Mutations in an antibody Fv against a Rhizobium DUF6894 protein

The target is a DUF6894 domain-containing protein from Rhizobium: MPRFYFNVVSDTGTVVDPDGSELATIEDARREAVQDARALMSQAILSGKDISARKIYICDEQGSLLLIVPFADTIRSAD

Starting Fv, numbered sequentially along each chain: VH: EVQLVQSGAEVKKPGDSLKISCKGSGYTFTSHWIGWVRQKPGKGLEWMGIIYPRDSDTRYSPSSLGQVSISVDKSISTAYLQWSSLKASDTAMYYCARLPQRPSLRHAFWGFEYWGQGTLVTVSS VL: QSVLTQPPSVSAAPGQKVTISCSGSNSNILNGAVSWYQQLPETAPKLLIYEDDFRASGIPDRFSGSKSGTSATLGITGLQTGDEADYYCGTYDVSSKSYVFGTGTKVTVL

Predicted complex (target, then binder):
Amino acid sequence: MPRFYFNVVSDTGTVVDPDGSELATIEDARREAVQDARALMSQAILSGKDISARKIYICDEQGSLLLIVPFADTIRSAD
Amino acid sequence: EVQLVQSGAEVKKPGDSLKISCKGSGYTFTSHWIGWVRQKPGKGLEWMGIIYPRDSDTRYSPSSLGQVSISVDKSISTAYLQWSSLKASDTAMYYCARLPQRPSLRHAFWGFEYWGQGTLVTVSS
Amino acid sequence: QSVLTQPPSVSAAPGQKVTISCSGSNSNILNGAVSWYQQLPETAPKLLIYEDDFRASGIPDRFSGSKSGTSATLGITGLQTGDEADYYCGTYDVSSKSYVFGTGTKVTVL
């Protein structure tokens, strides 16, 4: 199974995924990134912080960028 | 309210076994990594390891690997730190500490949010 | 083990500002989320700052964090006698596969 790394990129730098995850497809990795972004935003909102400008860079074992998941794209305005 | 309540102080001799505990309450115990941090007398903080209670995925620092065992009992929301044979150099304050809720280790190391009150372990002859 | 280096001590009068540096490397501060912890005398550590510059719940805005390259900084303005404590930075180090704490800084209020 391929291993994907989920690095969080912000204005202050990048928080590197130390271990990565074995997932069958890039679409599986995309769904994981969406869930990670929502969990991180949920926690930040409880602390009064807006982190929707951050992105998850999904990389392979060689560090090649495969996909970018912006936090803002994982949520919608309701009103 | 989130609380981590640790077992009481221990006075032991070299060679004794010991198991200390950390009971979590006020949150979903199985959804948060919980770690152990030691502080030897007059010294700084030293991370020992972490465990994810849902599946017991356990990671140790190099200095702790093979020296202690970290485990959980999910049915009573309790984490453990255990020695089979204590040494005088194990004298320290031991803290448990909880990470934010994360679906995996990927982002687990973003900060220890809540800490237990500490368990003082004294090992002397 | 990997080391995050902090000055052993800093001091200032009440109302003044102190800063505490935390020097690391590419394997930790550059590529990780930096947290800061306060340990008041004879108490457990308490999270002050996470993700480089976010204050934990209930932490007043006179505490601030920043990061540049392989270094992080904790700032304390309006210094109060209740701030007299030990302060530690912390982050994950990929080379040792361990969470690492800084060497600690004692803040003394004069």

All structures and binding outcomes described here are computed predictions, and none has been measured.

The first candidate, light p.Tyr92Arg in CDR-L3, is computed to be favorable and becomes the current lead. Arginine keeps the tyrosine's packing against target Pro18 and adds a salt bridge to Asp19 in the same loop. That charge pairing probably helps, although the pose also shifts: light Asp53 pairs with target Lys49, light Val94 meets target Val16, and several other contacts are lost.

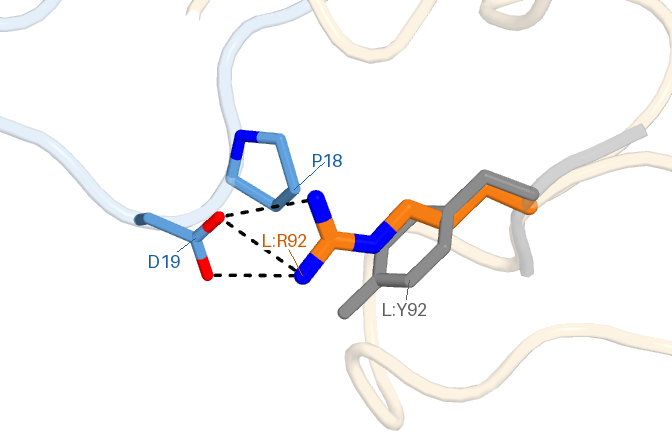
Light p.Tyr92Arg is shown with the old side chain in gray, the new one in orange and target Pro18 and Asp19 in blue. The close-ups each come from a single predicted structure, whose polar contacts are dashed; some don't hold up in repeat predictions, and the text doesn't count them.

Heavy p.Phe109Tyr in CDR-H3 leaves the modelled interaction about the same and is not kept. Both rings rest on target Val8, Val15 and Leu40, a nonpolar patch where the added hydroxyl finds no partner.

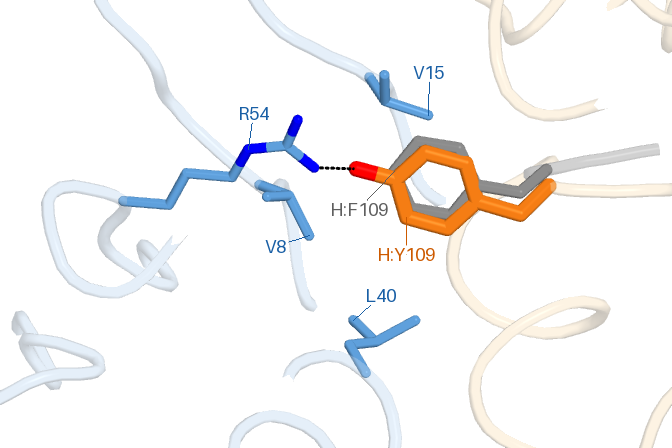
Heavy p.Phe109Tyr is shown with target Val8, Val15, Leu40 and Arg54.

With light p.Arg92Leu, the modelled interaction gets weaker, so arginine stays. Leucine still lies against target Pro18 but cannot form the salt bridge to Asp19. Light Lys97 picks up that aspartate, apparently without making up the loss.

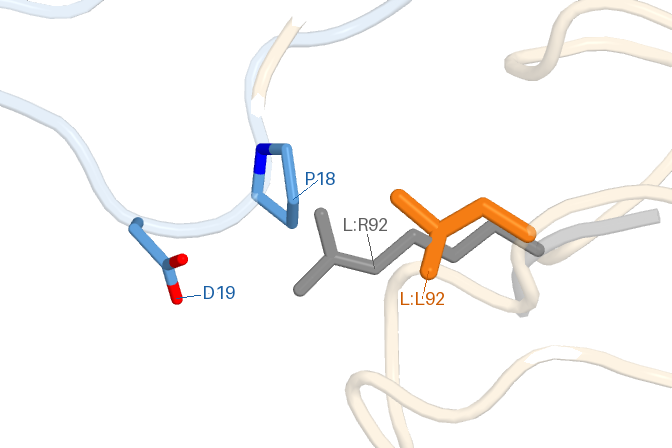
Light p.Arg92Leu appears beside target Pro18 and Asp19.

Heavy p.His107Met in CDR-H3 and light p.Lys97Trp in CDR-L3 are together computed to be highly unfavorable and are discarded. In the current lead, heavy His107 sits against target Phe6, Val8 and Asp36, hydrogen bonding to Asp36 and the Phe6 backbone, while light Lys97 contacts target Pro18. The candidate cannot be placed reliably on the target, so its contacts are unknown. Methionine cannot reproduce the histidine's side-chain hydrogen bonding, but the bulky tryptophan could also be responsible.

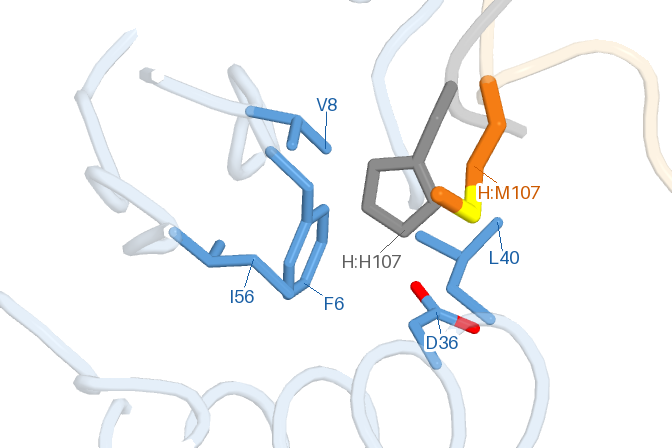
Heavy p.His107Met is drawn among target Phe6, Val8, Asp36, Leu40 and Ile56.

Combining heavy p.His107Gly with heavy p.Ala108Lys is computed to be roughly neutral, and the current lead stands. Glycine gives up the histidine's packing and hydrogen bonds and only grazes the target loop from Asp17 to Asp19. Lysine replaces an alanine that made little contact and forms a salt bridge with target Asp36. This new link to the same aspartate may offset the loss, though neither mutation is tested alone.

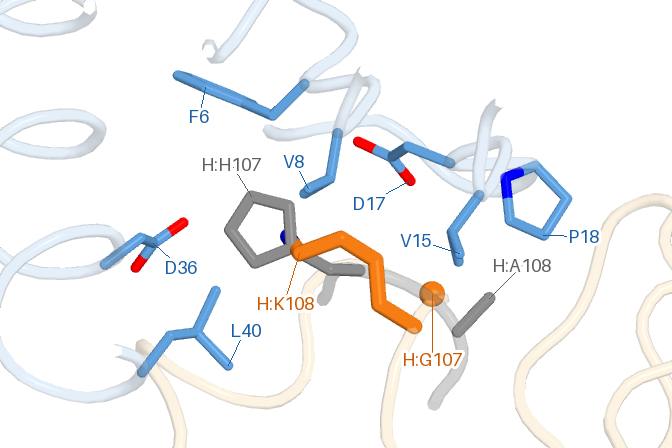
Heavy p.His107Gly and p.Ala108Lys are shown with target residues including Phe6, Val8, Asp17, Pro18 and Asp36.

Heavy p.Ser104Asn in CDR-H3 with light p.Leu30His in CDR-L1 makes no appreciable difference to the modelled interaction, and neither is retained. Heavy residue 104 trades a glancing contact with target Gln43 for equally faint ones with Glu32 and Asp36. Light residue 30 merely brushes target Thr14 with either side chain.

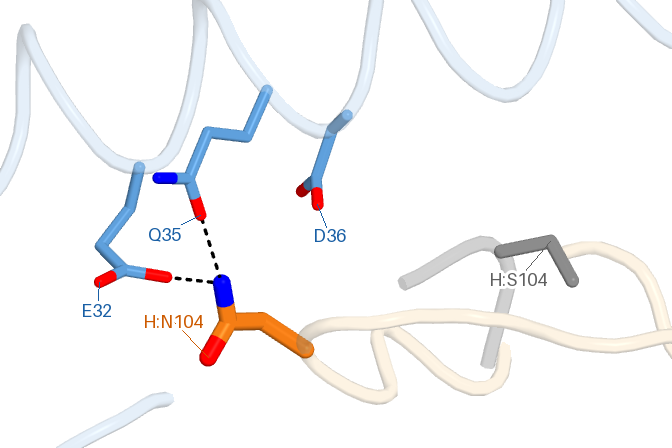
Heavy p.Ser104Asn is shown near target Glu32, Gln35 and Asp36, with the old binder laid onto the new pose.

When heavy p.Ser104Phe is paired with light p.Asn31Leu in CDR-L1, the modelled interaction gets stronger, and both enter the current lead. Phenylalanine packs against Leu40 and Gln43 on a target helix that serine scarcely reached. Light Leu31 preserves the asparagine's packing and backbone-to-backbone hydrogen bond with target Val16. The added helix contact is a plausible source of the gain, but the two contributions cannot be separated.

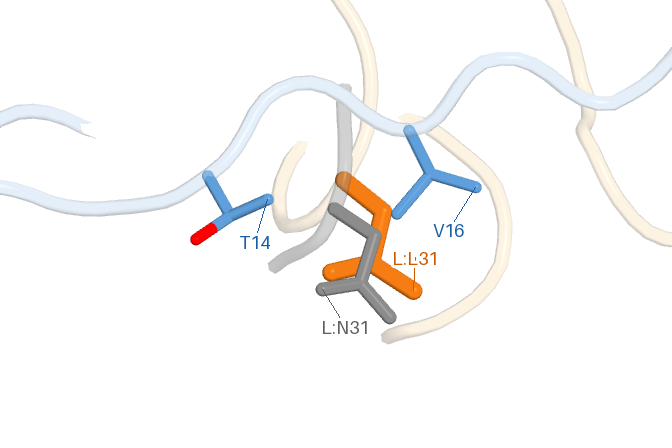
Light p.Asn31Leu appears alongside target Thr14 and Val16.

Heavy p.His107Glu together with light p.Arg55Asp in CDR-L2 makes the modelled interaction much weaker, and the pair is dropped. The histidine's contacts with target Phe6, Val8, Asp36 and Ile56 disappear, and the glutamate lies against target Asp19, where like charges would repel. Light residue 55 loses only a marginal contact with target Ser47. The contacts point toward the heavy mutation, without excluding an effect of the light-chain charge reversal.

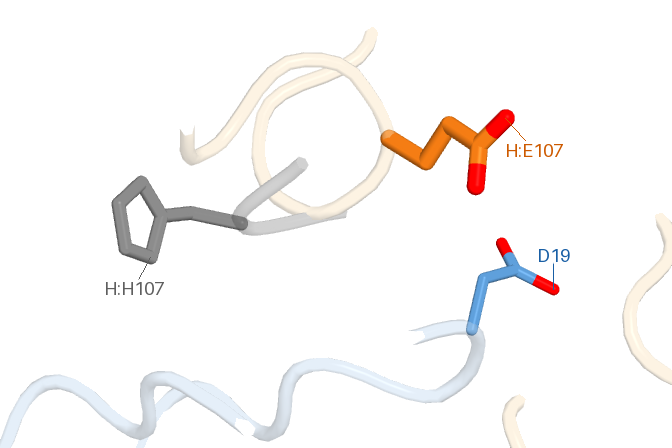
Heavy p.His107Glu is shown near target Asp19, with the old binder superimposed on the new pose.

The neighboring CDR-L2 mutations light p.Asp53Glu and p.Phe54His are computed to be strongly unfavorable, leaving the current lead in place. Light Asp53 holds target Lys49 through a salt bridge and a backbone hydrogen bond, and light Phe54 rests against target Ala44 and Lys49. No dependable pose emerges for the candidate. A longer acid and a more polar ring might disturb the fit around the lysine, but this remains conjecture.

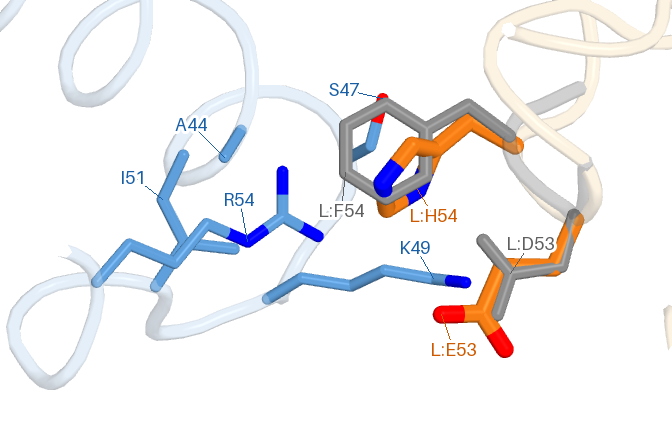
Light p.Asp53Glu and p.Phe54His are laid onto the earlier design's pose near target Ala44, Ser47, Lys49, Ile51 and Arg54.

Heavy p.Ala108Gly strengthens the modelled interaction and is carried forward. Alanine only skims target Val16 and Pro18, glycine only skims Val15, and light Asp53 loses its backbone hydrogen bond to target Lys49. These contacts do not explain the gain; glycine may let CDR-H3 adopt a more comfortable backbone shape.

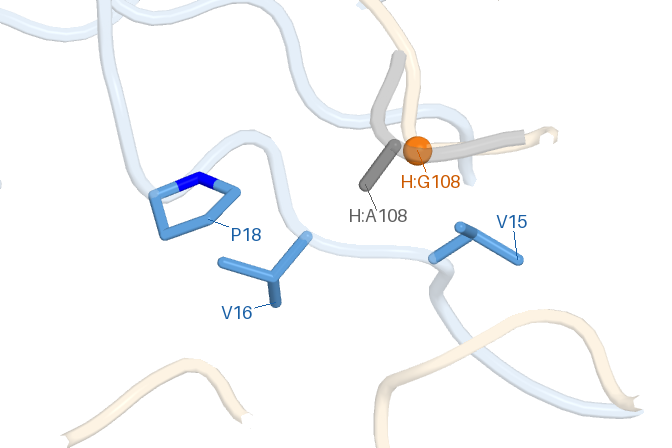
Heavy p.Ala108Gly is drawn with target Val15, Val16 and Pro18.

Tried again on this lead, heavy p.Phe109Tyr is computed to be unfavorable, and phenylalanine remains. Packing against target Val8, Val15 and Leu40 persists, and light Tyr50 even gains a contact with target Gln43, so the contacts offer no clear cause. Because the same mutation was neutral earlier, its cost appears to depend on the surrounding binder sequence.

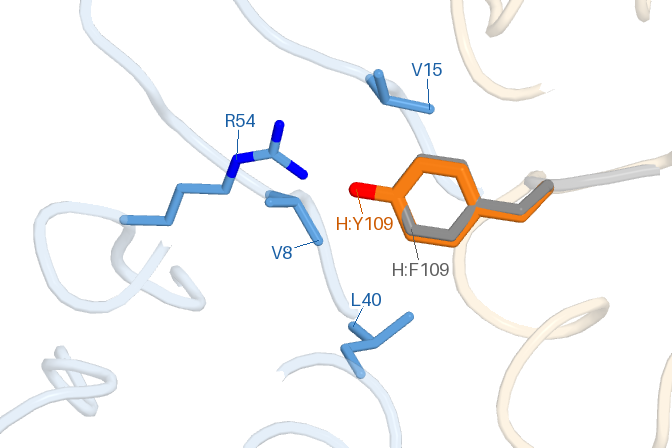
Heavy p.Phe109Tyr appears beside target Val8, Val15, Leu40 and Arg54.

With light p.Arg92Lys, the modelled interaction gets far weaker, and the candidate is set aside. Lysine retains the positive charge and the contact with target Pro18, yet loses the salt bridge to Asp19. Tyrosine and leucine also lack that bridge, which suggests that it requires arginine's reach and broad guanidinium group.

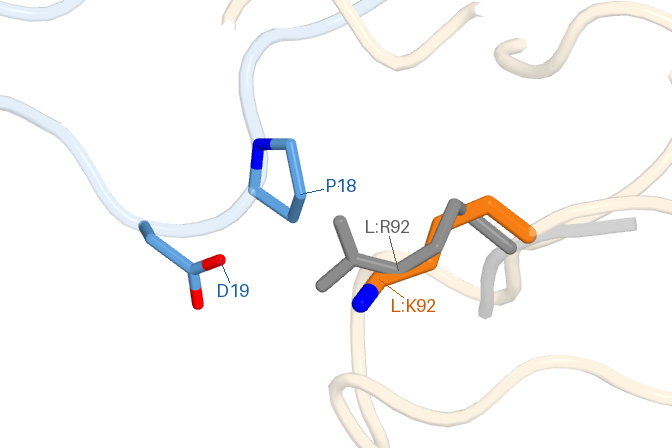
Light p.Arg92Lys is shown with target Pro18 and Asp19.

Heavy p.Gly111Tyr in CDR-H3 plus light p.Leu30Gly is computed to be favorable and becomes the current lead. Tyrosine hydrogen bonds to target Gln43 from a position that had no consistent contact, while light residue 30 stays at the fringe of target Thr14. Elsewhere, light Asp53 regains its backbone hydrogen bond to target Lys49, and heavy Phe104 loses contact with target Ala39. The added bonds may help, but neither mutation can be credited individually.

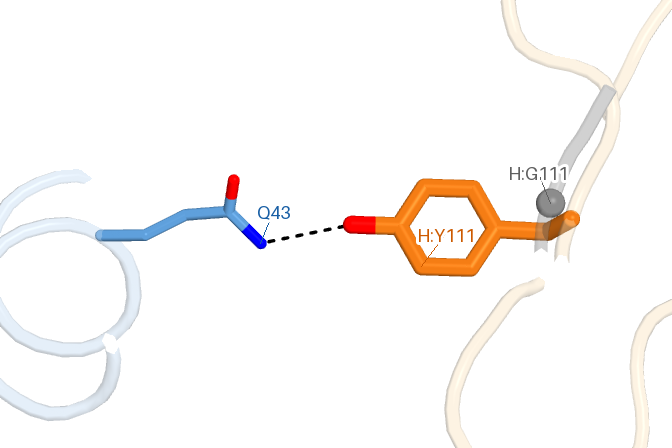
Heavy p.Gly111Tyr is drawn next to target Gln43.

After heavy p.Phe104Pro, the modelled interaction gets stronger, and proline is adopted. It keeps the contact with target Leu40 but not Gln43. Packing is also lost between heavy Pro103 and target Ala39, heavy Phe109 and target Leu40, and light Phe54 and target Ala44. The contacts therefore do not account for the gain; consecutive prolines may stiffen CDR-H3 in a suitable shape.

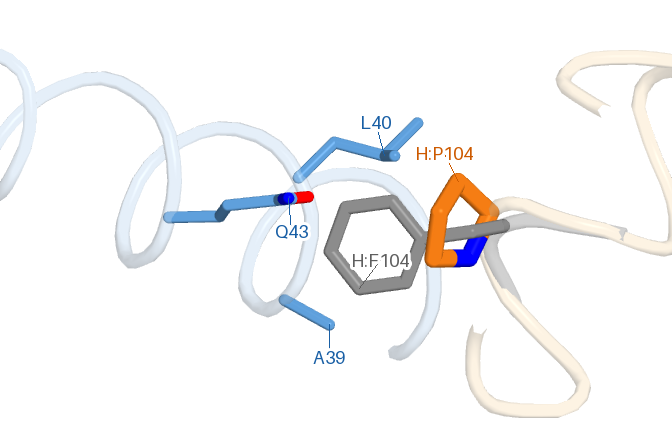
Heavy p.Phe104Pro is shown against target Ala39, Leu40 and Gln43.

Heavy p.Phe109Tyr combined with light p.Phe54Ser leaves the modelled interaction essentially unchanged, so neither is kept. Tyrosine covers target Val8 and Val15 as phenylalanine does, and serine replaces ring packing against target Lys49 with a hydrogen bond to it. Each mutation may be neutral, or their effects may cancel.

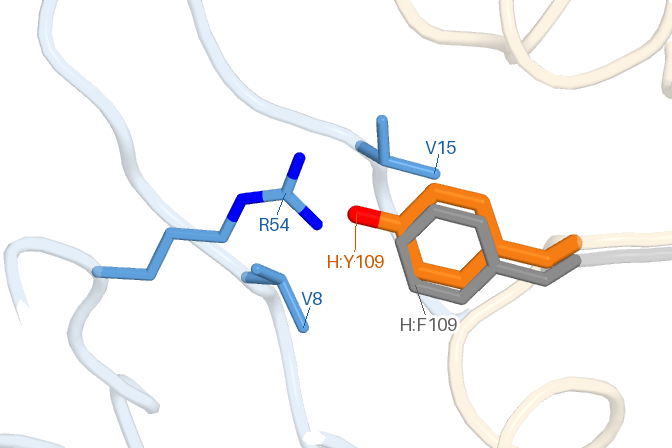
Heavy p.Phe109Tyr is drawn with target Val8, Val15 and Arg54.

The best design overall carries heavy p.Ser104Pro, p.Ala108Gly and p.Gly111Tyr with light p.Leu30Gly, p.Asn31Leu and p.Tyr92Arg. Its modelled interaction is far stronger than that of the starting Fv, and its interface is predicted with confidence.

Final sequence: VH: EVQLVQSGAEVKKPGDSLKISCKGSGYTFTSHWIGWVRQKPGKGLEWMGIIYPRDSDTRYSPSSLGQVSISVDKSISTAYLQWSSLKASDTAMYYCARLPQRPPLRHGFWYFEYWGQGTLVTVSS VL: QSVLTQPPSVSAAPGQKVTISCSGSNSNIGLGAVSWYQQLPETAPKLLIYEDDFRASGIPDRFSGSKSGTSATLGITGLQTGDEADYYCGTRDVSSKSYVFGTGTKVTVL

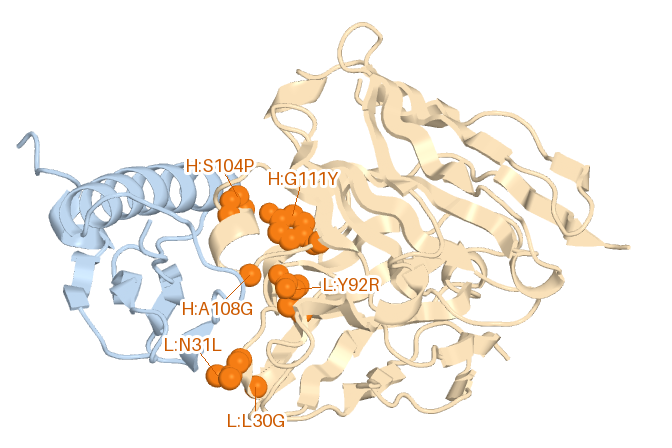
The whole final complex is shown with the target in pale blue, the binder in pale orange and side chains that differ from the start as orange spheres.

The predictions favor a binder that meets the target's acidic residues with well-placed arginines: light Arg92 and heavy Arg59 at target Asp19, and heavy Arg106 at target Glu32 and Asp36. Heavy His107 supplies both packing and hydrogen bonds around target Phe6 and Asp36, and heavy Phe109 puts a nonpolar ring on target Val8 and Val15. On the light chain, Leu31 pairs its backbone with target Val16, Val94 and Lys97 rest on target Pro18, Glu51 pairs with target Arg54, and Phe54 lies against target Lys49. Proline at heavy 104 and glycine at heavy 108 are preferred, possibly for loop shape, while heavy Tyr111 is supported only in combination with light Gly30.

The predictions argue against leucine or lysine at light 92 and show no benefit from tyrosine at heavy 109. They also discourage the joint change to glutamate and histidine at light 53 and 54. Replacing heavy His107 looks risky, as it is tolerated only in the candidate where a neighboring lysine engages target Asp36.